User: Which surface of the target does this binder cover? The target is a type II toxin-antitoxin system RelE/ParE family toxin from Phenylobacterium, and the design is a 68-residue minibinder.

Target: MKVLISGPAQSDLRAAFEFLREHNPRTAFAQMDDLLATIRGLEDLSARGRLGRIAGTRELVARTGHVIAYLLRADAVVILRIRHGRQDWPA

Starting binder: QNPIVSLDELAKYQDGLWSGRPSDDLKEAQDELAEAKKSLKETGREKSEFGKLLVKALEAEIERIKAQ

Structure prediction before any mutation:
């Protein structure tokens, strides 16, 4: 199954790298590679994520602590957002 | 609507990774590229998938600035 990255998720990737570089500069590239590998793994295991907070979405927590929110379409996984998942969201 | 791209296309889409940068300063872009390459070498991550995407995105940004 093809994995596609939305515009907002592309910006979230940059923000994730900037955060990791600031807080873990020696491991930032390795952590980003792990995040990309987790996203790419959805090509094969697209239903791996739990049902998301928004109806119709799924969420997968990467080892970096980021939450990957995505849609399953018939022939593609669409990554919607990539956010640091340890922070509580305002209601 | 923002364009949707595959993982393999991220390096070609400058705005996708570096959207919102304020500078069209060639020196700053070149310095960022040099720093990224140095950091990849120092951490032993020259083959990093994200590192390759970052380098390609910075190279594309430099080419965009030169074409202005």

Reply: It covers a strand around target L4, I5 and S6, and a helical face that includes Q10, R14, F17, F29, D33, L36 and R40. Binder V5 pairs with the strand, while binder F50 and L54 rest against target F17 and F29. All structures and binding effects here are predictions, and none of these binders has been made or assayed. Each step is compared with the reference, the best design so far.

User: What does S to K at position 48 do?

Reply: It is predicted to weaken binding. Binder S48, in a loop, hydrogen-bonds to target D33, and with lysine the binder has no reliable placement. Lysine could pair with aspartate in principle, but may be too long here.

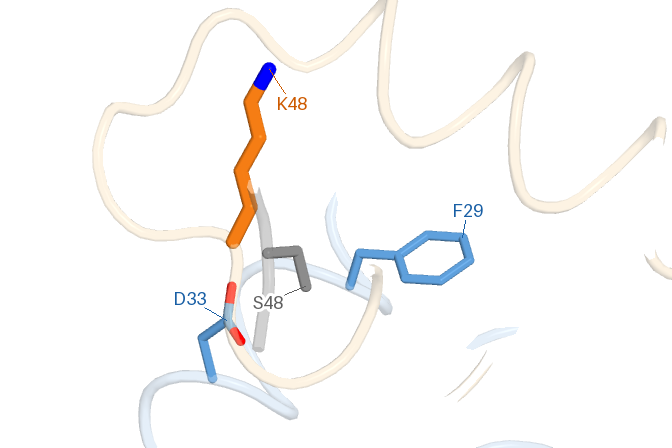
S to K at position 48 near target F29 and D33, with the old side chain gray, the new one orange and target residues blue. Dashes in these pictures mark polar contacts in a single prediction; the discussion ignores those that don't recur across predictions.

User: And L to Y at position 53?

Reply: Predicted binding is about the same, so the reference stays. Binder L53, in helix 3, only grazes target L36, and tyrosine finds no lasting contact. Elsewhere, a backbone hydrogen bond forms between binder L7 and target V3, while one between binder G16 and target S11 disappears.

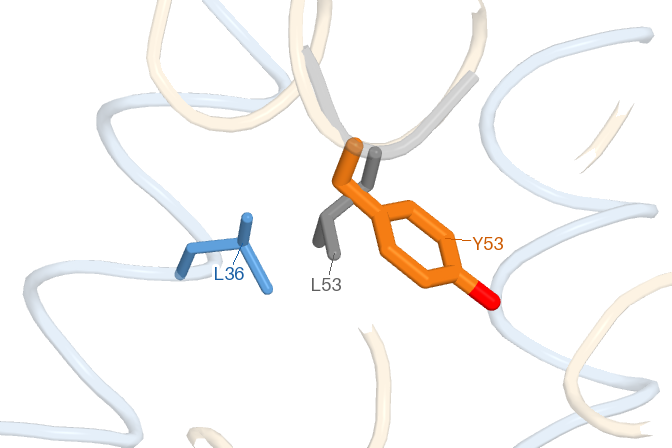
L to Y at position 53, with target L36.

User: What about L to M at position 17?

Reply: This variant is predicted to bind more weakly. The loop leucine makes a backbone hydrogen bond to target R14, whereas methionine lies against target Q10 and R14. Binder W18, S39 and F50 gain packing, and the G16 backbone bond is lost. That bond also vanishes harmlessly in the previous step, so the contacts leave this result unexplained.

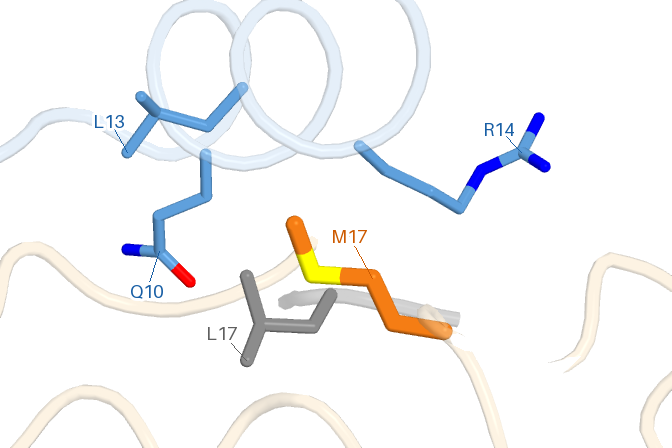
L to M at position 17, with target Q10, L13 and R14.

User: How does E to Q at position 49 fare?

Reply: It leaves predicted binding essentially unchanged and is not kept. In helix 3, glutamine retains the backbone hydrogen bond to target D33 but gives up glutamate's salt bridge with target R40 and its packing against L36. The binder's G16 bond goes too. The charge at position 49 therefore seems dispensable.

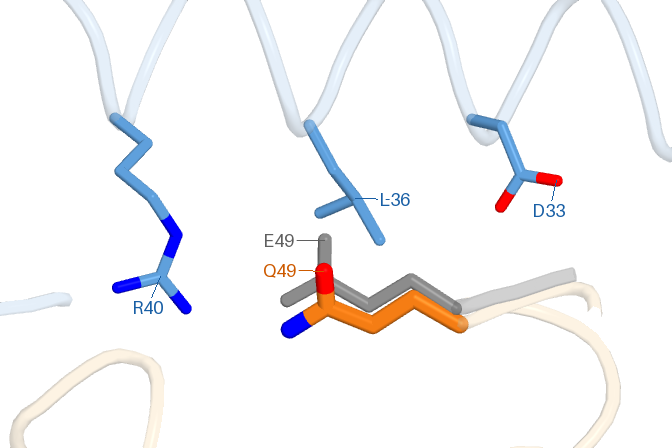
E to Q at position 49, with target D33, L36 and R40.

User: What happens with D to E at position 8 plus F to Y at position 50?

Reply: Together they are predicted to weaken binding greatly. In the reference, binder D8 in helix 1 forms a salt bridge with target R40, and F50 in helix 3 nestles among target F17, F29, M32 and L36. The variant cannot be placed with confidence. A tyrosine hydroxyl may suit that greasy patch poorly, but either mutation could be responsible.

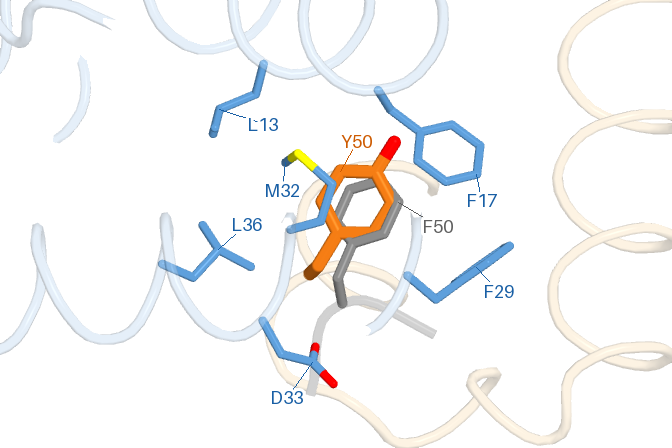
F to Y at position 50, with target L13, F17, F29, M32, D33 and L36.

User: And V to N at position 5 with L to I at position 17?

Reply: The pair is predicted to weaken binding. Both loop positions lose their backbone hydrogen bonds, to target I5 and R14 respectively, and neither new residue holds a contact. The binder shifts, releasing its P3 and I4 contacts, while its S39 reaches target F29 and its E61 pairs with target R14. The two mutations' effects cannot be separated.

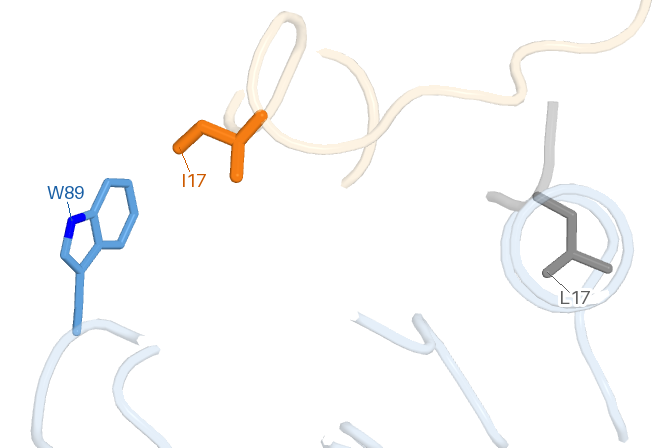
L to I at position 17, with the old binder laid onto the new pose and target W89 drawn.

User: What about L to F at position 7 with D to N at position 15?

Reply: This design is predicted to bind far more tightly, and it becomes the reference. Binder L7, in helix 1, packs against target I5, I39 and R40; phenylalanine meets V3, I39 and R40. Loop position 15 goes from no stable contact to brushing target R14.

Elsewhere, binder I4 gains packing with target V78, binder L17 with target R14, and binder Q14 hydrogen-bonds to the backbone of target Q10. The binder loses its D8 salt bridge, its G16 bond and its W18 contact with target R14. The larger ring plausibly fills a hydrophobic space between strand and helix, though neither mutation is tried alone.

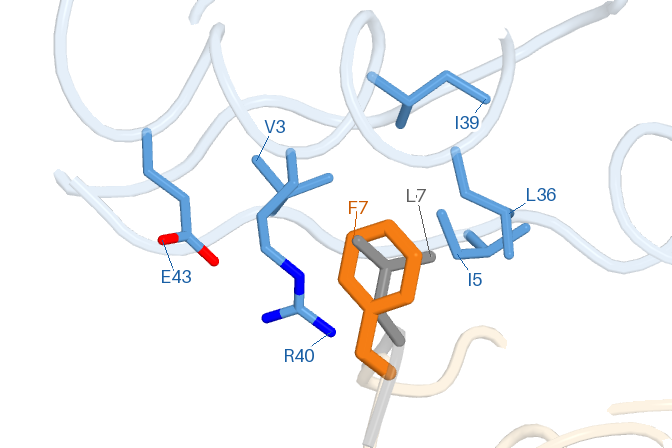
L to F at position 7, with target V3, I5, L36, I39, R40 and E43.

User: What does V to I at position 5 do?

Reply: It is predicted to weaken binding sharply. Binder V5 pairs backbone to backbone with target I5, and the variant has no dependable bound arrangement. Isoleucine adds just one carbon, which suggests little spare room where the backbones meet.

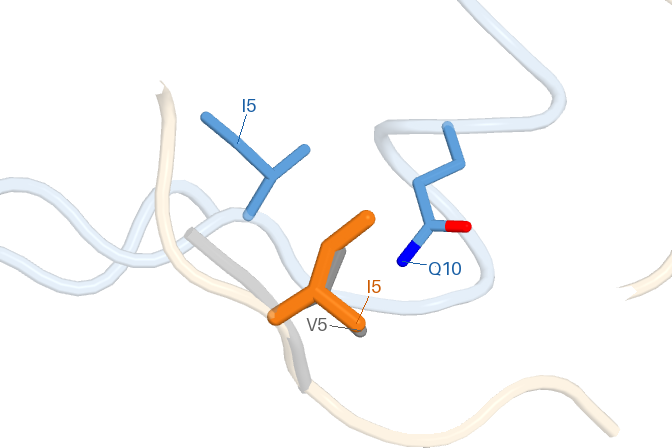
V to I at binder position 5, with target I5 and Q10.

User: And N to S at position 2?

Reply: Predicted binding barely moves, so N2 stays. This loop asparagine hydrogen-bonds to target Q10, while the shorter serine only skims target G7 and Q10. That bond appears to contribute little.

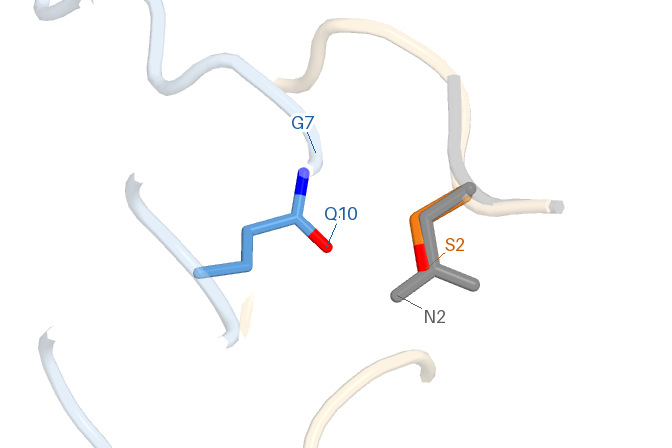
N to S at position 2, with target G7 and Q10.

User: How about Q to M at position 14?

Reply: The mutation is predicted to strengthen binding, and it joins F7 and N15 in the reference. In this loop, glutamine's hydrogen bond to the backbone of target Q10 gives way to methionine packing against target Q10, L13 and R14. Binder N15 also gains a backbone hydrogen bond to target R14. A flexible nonpolar chain probably suits the leucine and the carbon-rich stems of its polar neighbors.

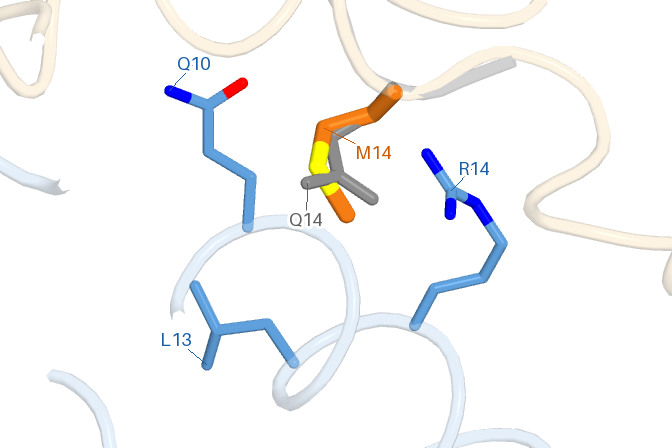
Q to M at position 14, with target Q10, L13 and R14.

User: What follows from L to E at position 17 with W to Q at position 18?

Reply: The variant is predicted to bind much more weakly. In the reference loop, L17 covers target R14 and F17, while W18 lies against target F17, R21 and F29. Glutamate merely grazes target S11, and glutamine holds no contact. Binder N15 and E32 make new polar contacts with target R14, but binder M14, N15 and S39 each lose an existing one. Uncovering the aromatic patch is a likely cost, though each mutation's share is unknown.

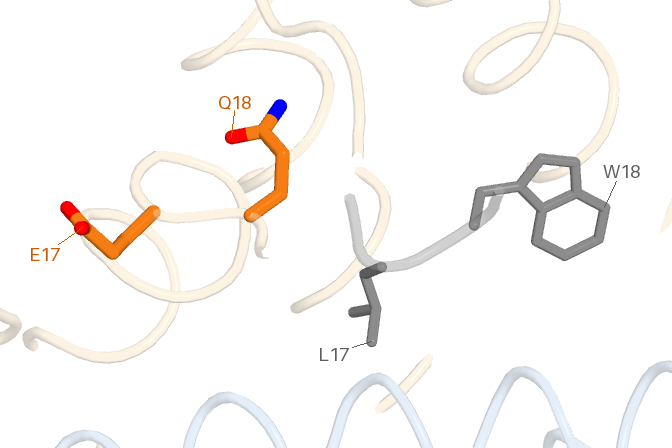
L to E at position 17 and W to Q at position 18, with the old binder laid onto the new pose and no target residue near enough to draw.

User: And S to L at position 39?

Reply: Leucine here is predicted to weaken binding. Both residues touch target F29 from helix 2, but with leucine, binder T43 loses its own contact with that ring. The added bulk may hold the helix away.

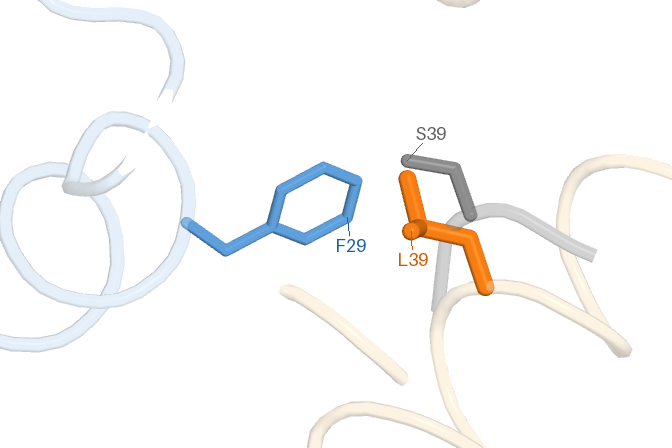
S to L at position 39, with target F29.

User: What does D to H at position 24 do?

Reply: No real change in binding is predicted, and the reference stands. Neither residue engages the target from this loop. Binder N15 loses its backbone bond to target R14, and binder E49 its packing with target L36, at no apparent cost.

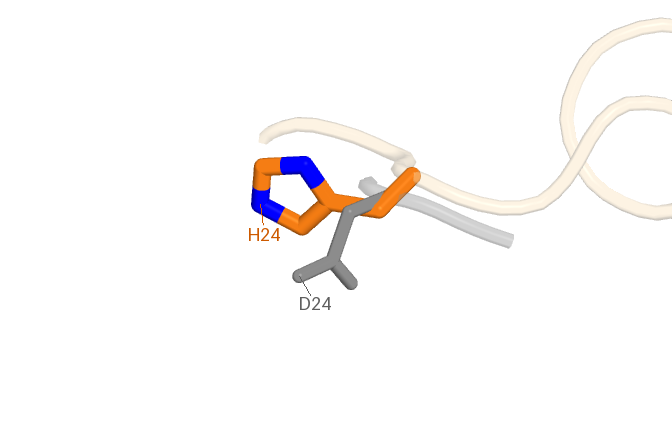
D to H at position 24, with no target residue near enough to draw.

User: What about S to A at position 39?

Reply: Alanine is predicted to bind about as tightly, so serine stays. It keeps the contact with target F29, although the binder's N15 backbone bond drops out. Taken with the leucine result, this suggests that small size matters more here than the hydroxyl.

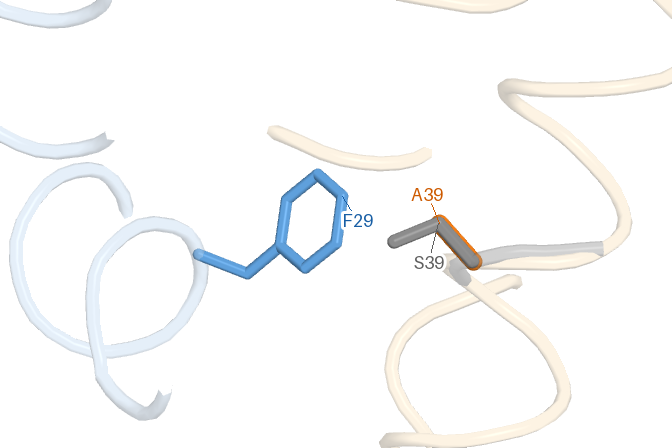
S to A at position 39, with target F29.

User: And D to H at position 24 combined with E to D at position 32?

Reply: Predicted binding stays level, and neither is kept. Loop position 24 and position 32 in helix 2 have no stable target contact before or after. The binder loses the same N15 and E49 contacts as with histidine alone.

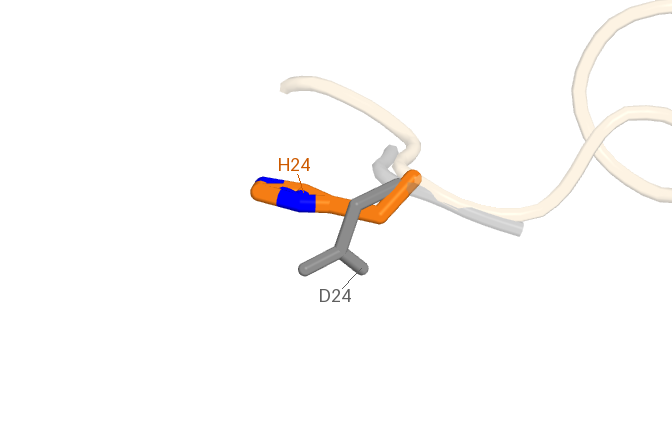
D to H at position 24 in the paired variant, with no target residue near enough to draw.

User: How does S to E at position 6 with W to F at position 18 fare?

Reply: These mutations are predicted to weaken binding severely. In the reference loops, S6 lightly touches target V3 and L4, and W18 spans target F17, R21 and F29, with a backbone hydrogen bond to R21. No trustworthy placement emerges for the variant. Phenylalanine may cover too little, or glutamate may disturb the neighboring strand pairing.

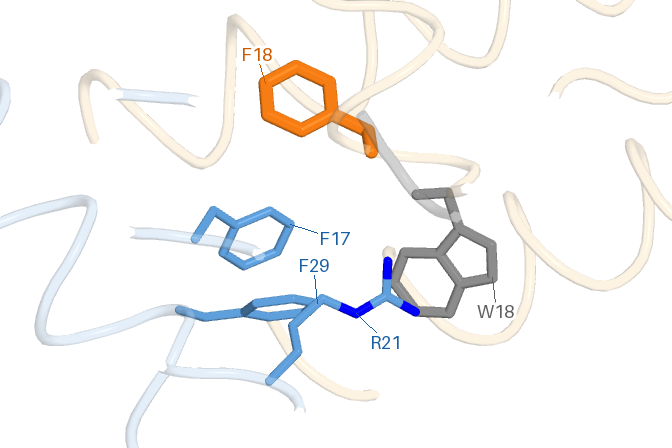
W to F at position 18, with target F17, R21 and F29.

User: Which design is best overall?

Reply: It carries L to F at position 7, Q to M at position 14 and D to N at position 15. It is predicted to bind far more tightly than the start, with a confidently modelled interface.

Final binder: QNPIVSFDELAKYMNGLWSGRPSDDLKEAQDELAEAKKSLKETGREKSEFGKLLVKALEAEIERIKAQ

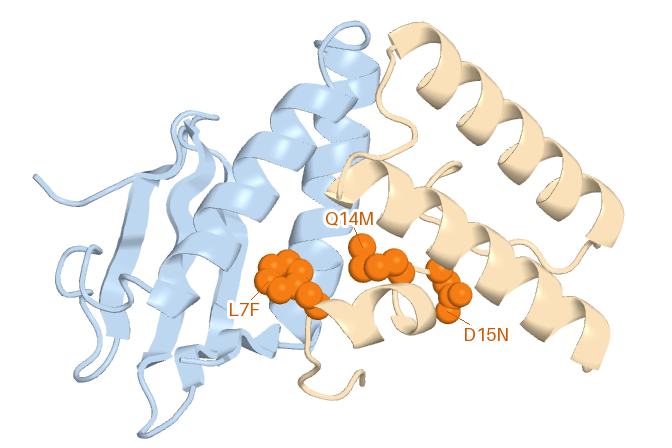
The final complex, with the target pale blue, the binder pale orange and side chains that differ from the start as orange spheres.

User: What does this target want from a binder?

Reply: The predictions favor backbone pairing at the target's strand and nonpolar cover across its helices. At the strand, that means valine at binder position 5, flanked by I4 and an aromatic F7, whose benefit is seen only together with N15. Methionine is preferred to glutamine at position 14. Binder L17, W18, F50 and L54 cover the patch around target F17 and F29, with a small residue at position 39, while binder R45 and S48 supply polar partners for target D33.

The predictions disfavor isoleucine at position 5, methionine at 17, leucine at 39 and lysine at 48. Paired mutations also caution, less specifically, against polar residues at 17 and 18, a smaller ring at 18 and tyrosine at 50. The substitutions tried at positions 2, 24, 32, 49 and 53 make little predicted difference.